A phenylalanine closes the chain of FlgA, the flagellar basal body P-ring formation protein from Vibrionaceae. It sits in our target site, beside strands that mix small hydrophobic residues and methionines with arginine and lysine.

The target sequence: MVTWMGIFSASAHVSTPAVSRTSVVTFVEQSVADFARSVGSDTFTATVDAFEVPGTCDTPVTMALSDPTRPVGRFTVTLSCEQPKYWKIRVKAEAAVMVDVVVAKSPLKRGQAIQLTDVATKAVNIAYVRHGFFTDTEPLIGKQVRRNISPGRILTPKLIDRPVWVKRDQEVIIEARRDTMIARMKGIALENGSEGDIIRVKNSTSEKEIRARVSSPGTVSTIF

The starting design, an 82-residue minibinder: MKKLTENDALFALLVLYQSGVVDEKKKSIEETMKIYEKKLKEFAKKYGKLSPKALKNALKRFKKLLEKGLKPFDGDFDLKDQ

All structures and binding effects here are model predictions, so experiments might tell a different story.

The binder's first helix lies against the target's strands and that terminal F224, with loops adding further contacts. Residues numbered above 82 belong to the target, and lower numbers belong to the binder unless stated otherwise. Each mutant is built on and compared with the current lead, initially the starting design.

## F11M and Y47R

Do F11M and Y47R sacrifice binding strength? Yes, predicted strength drops. In the first helix, F11 touches A176, R177, R178, M181 and F224, and methionine gives up A176 and R177. In the second helix, position 47 trades packing against M181 for a hydrogen bond to the I182 backbone. The binder shifts and loses the D8 salt bridge to R178, though neither mutation can be blamed alone.

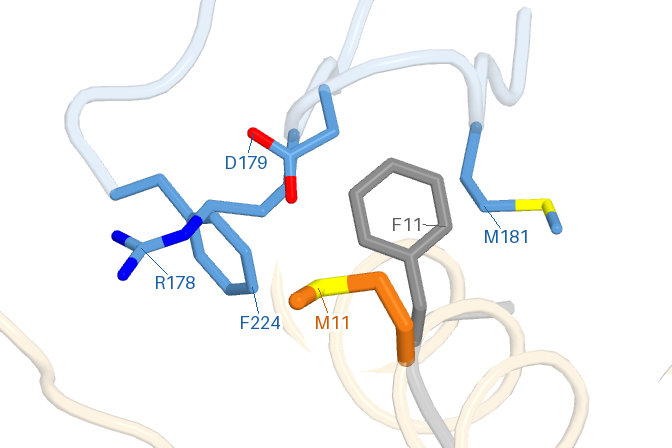
F11M near target R178, M181 and F224, with the old side chain gray, the new one orange and target residues blue. Each close-up shows one of several predicted models, with close polar atoms joined by dashes; some don't hold up in repeat predictions, and the text doesn't count them.

## V15A and Y47E

Do V15A and Y47E make this a weaker binder? No, predicted binding is about the same. First-helix position 15 moves from A183 to A176, while E47 still rests on M181. D8 loses its salt bridge as the binder shifts, but new hydrogen bonds from Q18 to the I223 and F224 backbones may compensate. The current lead stays.

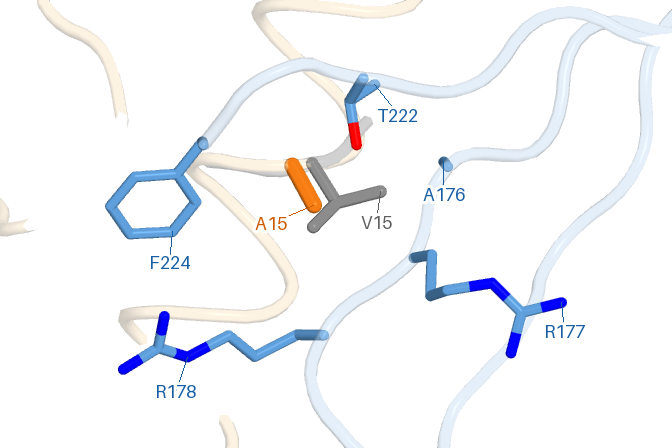
V15A with target A176, R178 and F224.

## T5P and E24R

Does binding rise after T5P and E24R? No, it is predicted to fall sharply. Both are loop positions: T5 only grazes R178, whereas E24 forms a salt bridge with K208. Arginine would put like charges together, a plausible cost, but the mutant cannot be placed reliably on the target and proline may contribute too.

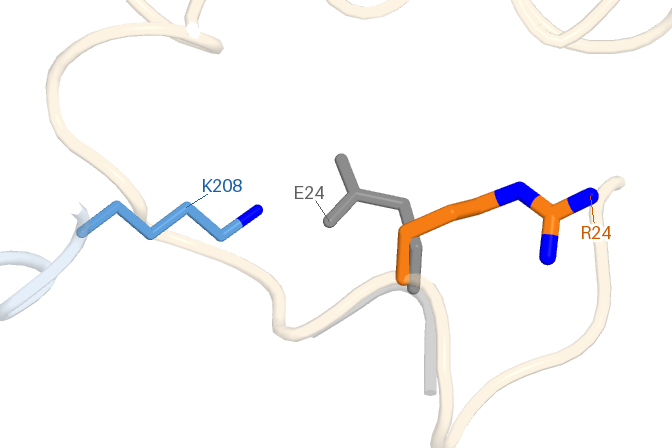
E24R with target K208.

## V15A and Y47N

Do V15A and Y47N make a better or a worse binder? A worse one, the model predicts. Position 15 again moves from A183 to A176, position 47 stays on M181, and D8 loses its salt bridge. Only residue 47 distinguishes this from the earlier V15A mutant, so glutamate seems preferable to asparagine in this setting, although their shared M181 contact does not say why.

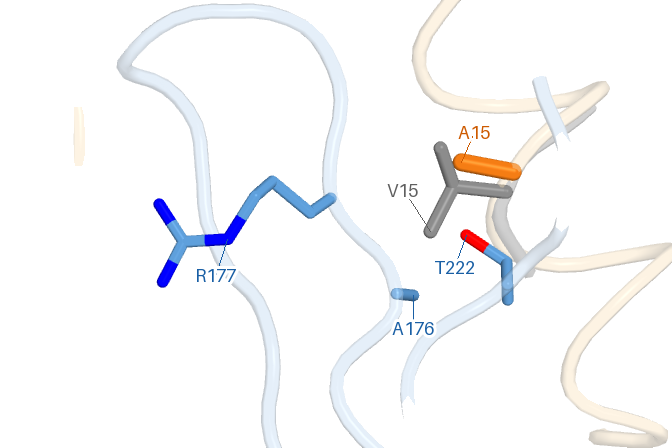
V15A with target A176, R177 and T222.

## Q18F

Would Q18F help or hurt the interaction? It is predicted to help. In the first helix, glutamine touches M185 and I210 and makes a backbone hydrogen bond to S206. Phenylalanine keeps that bond, adds another backbone bond to N203, and lies against K208 and I210. The ring probably suits the hydrophobic surface of isoleucine and the lysine's carbon chain. Although V15 loses touch with A183, this mutant becomes the current lead.

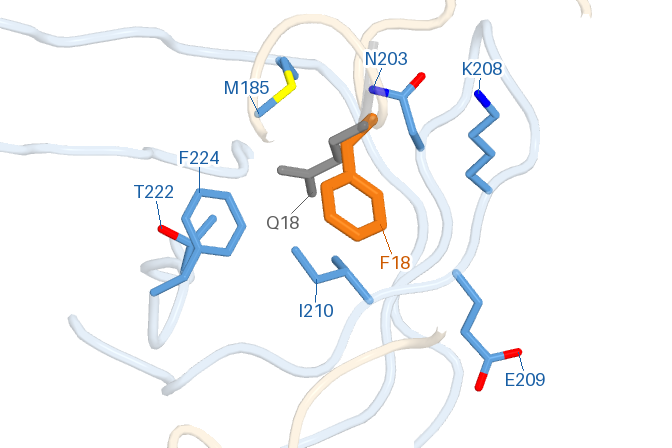
Q18F among target N203, K208, I210 and F224.

## D74N

Does D74N sacrifice binding strength? No, predicted strength is preserved. The loop aspartate rests against R211, while asparagine only brushes it, suggesting that neither this contact nor the negative charge is essential. The mutation is not kept.

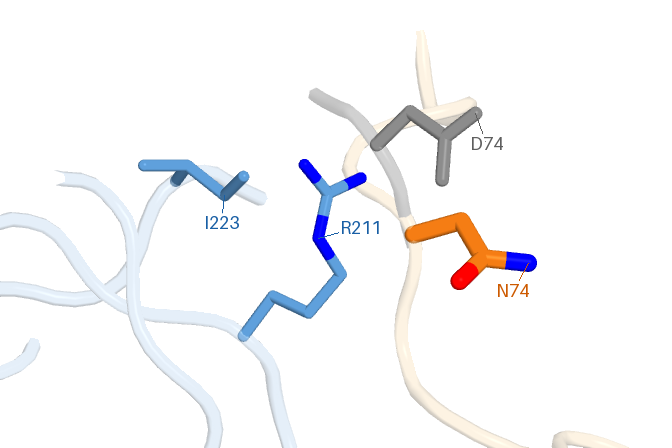
D74N with target R211 and I223.

## F43K and L79E

Do F43K and L79E weaken the binder? Yes, modelled binding is weaker. Second-helix F43 leans on M181, while loop residue L79 touches F224 and makes a backbone hydrogen bond to R178. Neither charged replacement holds a steady contact, and Y47 also leaves M181. Lost hydrophobic packing is a likely cause, though the two mutations cannot be separated.

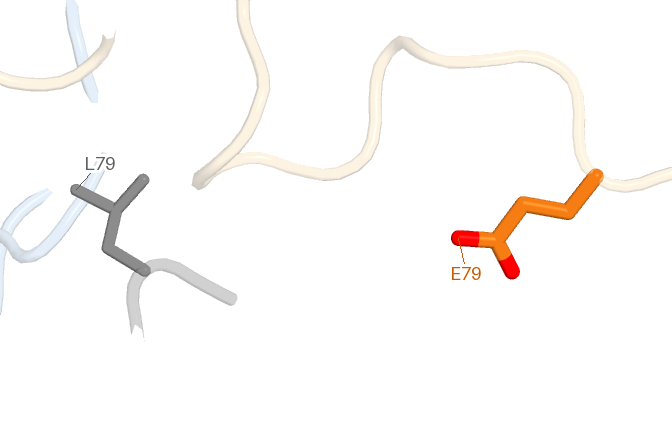
L79E, with no target residue near enough to draw.

## F11K

Does binding rise after F11K? No, it stays roughly flat in the prediction. Lysine gives up the ring's broad packing, keeps R178 and forms a salt bridge with D179. The binder shifts, bringing V15 against A176, R178 and A183, which may help offset the salt bridges lost by K2 and D8. The current lead keeps F11.

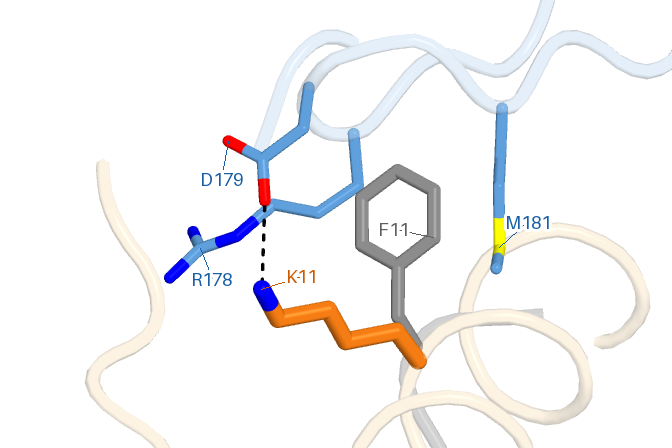
F11K with target R178, D179 and M181.

## V15Y

Does V15Y make a better or a worse binder? A worse one, by prediction. Valine touches F224 in the current lead, whereas tyrosine reaches A183 and M185, and S19 also meets M185. The large ring may fit this spot poorly, but the contacts alone do not explain the decline.

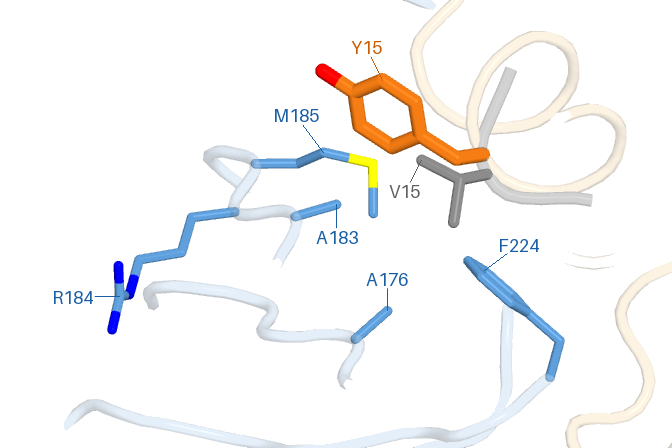
V15Y with target A183, M185 and F224.

## V22E

Would V22E help or hurt? It hurts computed binding. This loop position only skims K208 with either side chain, so the added charge earns no salt bridge. Elsewhere, Y47 leaves M181 and L79 loses its bond to R178, while G20 gains a backbone bond to K208. These mixed changes offer no clear cause.

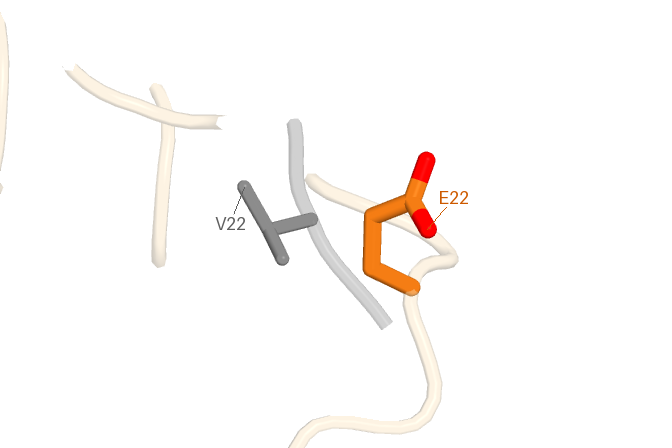
V22E, with no target residue close enough to show.

## F11M and Y17N

Do F11M and Y17N sacrifice binding strength? Yes, the predicted loss is large. M11 retains most of the ring's partners but loses F224. Further along the first helix, N17 keeps the backbone hydrogen bond to K208 but not the tyrosine's packing against it. Removing both aromatic rings may leave the helix poorly supported, though the share of each is unknown.

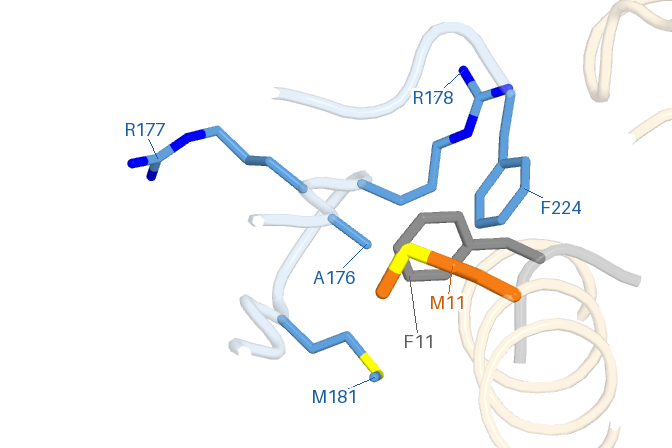
F11M with target A176, R178, M181 and F224.

## P72N

Does P72N make this a weaker binder? No, computed binding is essentially unchanged. The loop proline hardly reaches E209 and asparagine makes no lasting contact, so there seems little to lose. The current lead keeps proline.

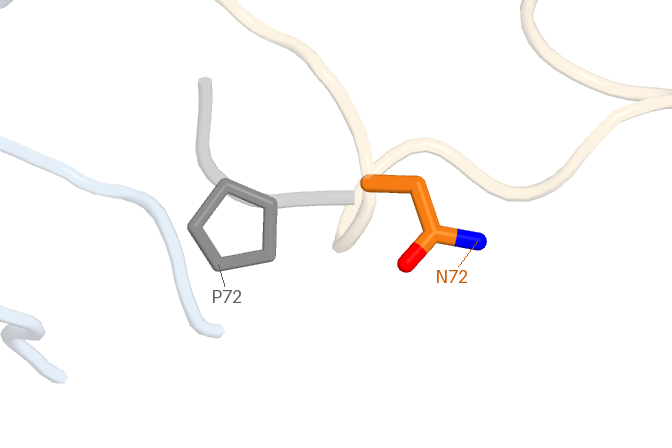
P72N, with no target residue within drawing range.

## F18K and G75Y

Does binding rise after F18K and G75Y? No, predicted binding falls steeply. Position 18 loses its backbone bonds to N203 and S206 and its packing against K208 and I210, moving to T222, I223 and F224 as the binder shifts. Loop residue G75 grazes I223, and tyrosine finds no steady partner. Losing the F18 ring plausibly matters, but replacing a flexible glycine could also strain the loop.

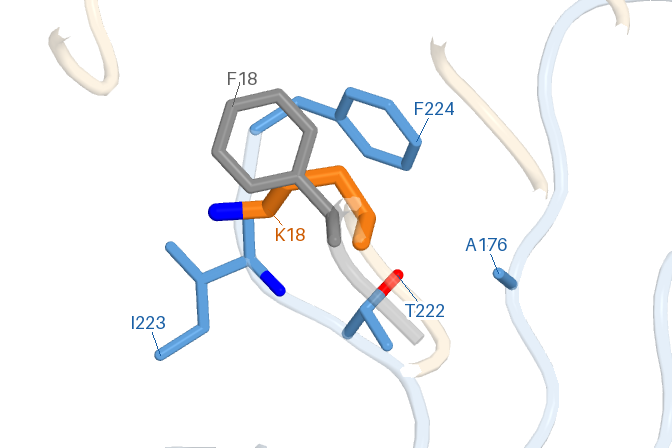
F18K with target T222, I223 and F224.

## I35E and D74S

Do I35E and D74S make a better or a worse binder? A better one, the model predicts. Position 74 exchanges packing against R211 for a hydrogen bond to the E209 backbone. The binder resettles: P72 gains a backbone bond to R211, F73 meets I223 and V15 regains A183, while L79 lets go of R178 and F224.

Serine's small hydroxyl may help the loop lie along the target strand. Position 35, in the second helix, has no steady target contact before or after, but could act indirectly. Both mutations enter the current lead.

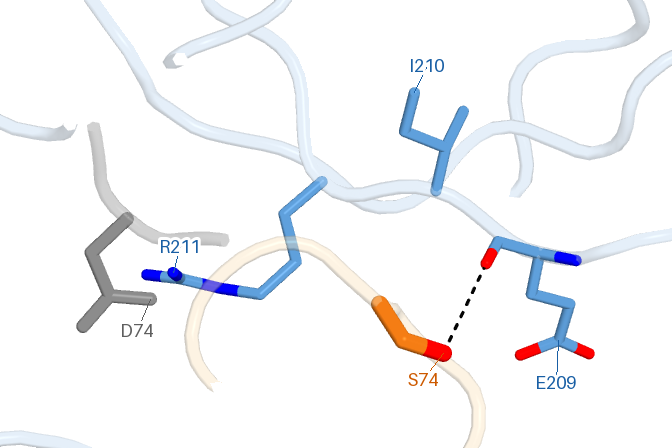
D74S with target E209, I210 and R211.

## D76I

Would D76I help or hurt? It is predicted to hurt. The loop aspartate sits near the similarly charged E209, and isoleucine removes that pairing without making a contact of its own. As the binder shifts, F18 leaves F224 and gains I174 and M185, while P72 loses its bond to R211. Aspartate may support the loop's shape despite the repulsion.

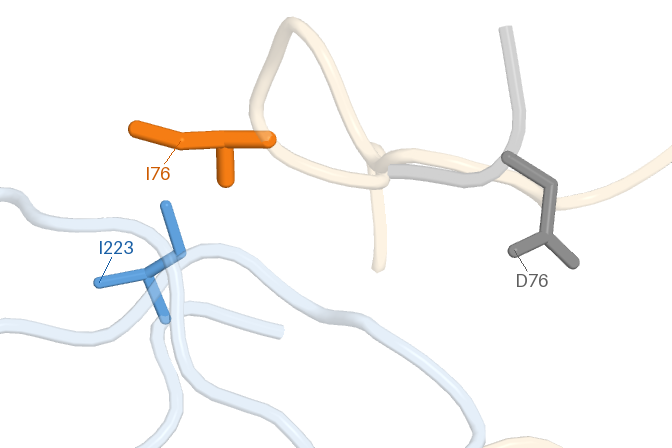
D76I with target I223.

## L65V and S74T

Do L65V and S74T sacrifice binding strength? Yes, modelled strength declines. Third-helix position 65 loses a faint contact with target D34, and T74 rests against I223 instead of bonding to the E209 backbone. The binder shifts, pulling F18 off F224 and F73 off I223. Threonine's extra methyl may disturb the loop's fit, though L65V could share responsibility.

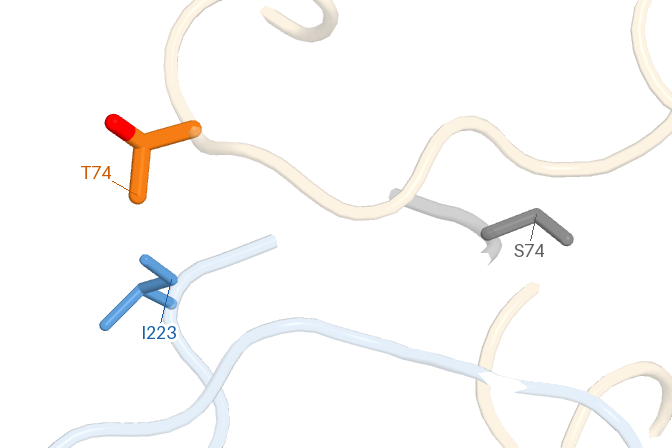
S74T with target I223.

## What FlgA wants from a binder

The best design carries Q18F, I35E and D74S. It is predicted to bind far better than the start, with a confidently modelled interface.

Its sequence: MKKLTENDALFALLVLYFSGVVDEKKKSIEETMKEYEKKLKEFAKKYGKLSPKALKNALKRFKKLLEKGLKPFSGDFDLKDQ

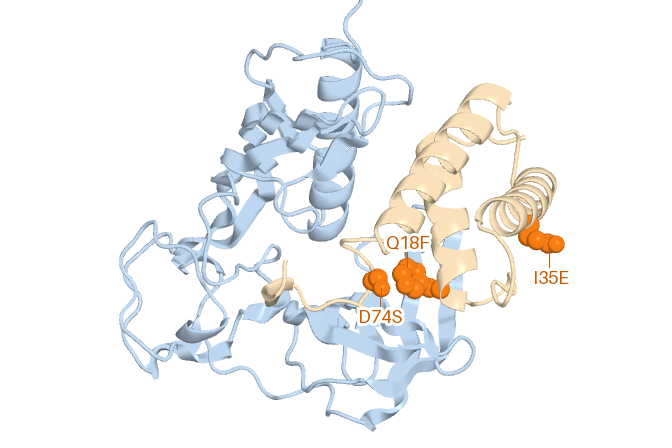
The final complex, with the target pale blue, the binder pale orange and the side chains changed by Q18F, I35E and D74S as orange spheres.

The predictions favor a hydrophobic first-helix face gathered around target F224, made of binder F11, L14, V15 and F18. The clearest single gain is phenylalanine at 18, which also covers I210. Valine fares better than tyrosine at 15, while position 11 tolerates lysine paired with D179 in a shifted pose.

Around that core, the favored design keeps F43 on M181, Y17 and E24 on K208, and salt bridges from D8 to R178 and from R61 to target D34. Its loop from 72 to 75 hydrogen bonds along E209 and R211, with F73 against I223 and F224 and a small serine at 74, whose benefit is seen only alongside I35E.

The predictions argue against glutamate at 22 and isoleucine at 76. Paired mutations also suggest avoiding charges at 18, 43 and 79, a reversed charge at 24, and the joint loss of the rings at 11 and 17.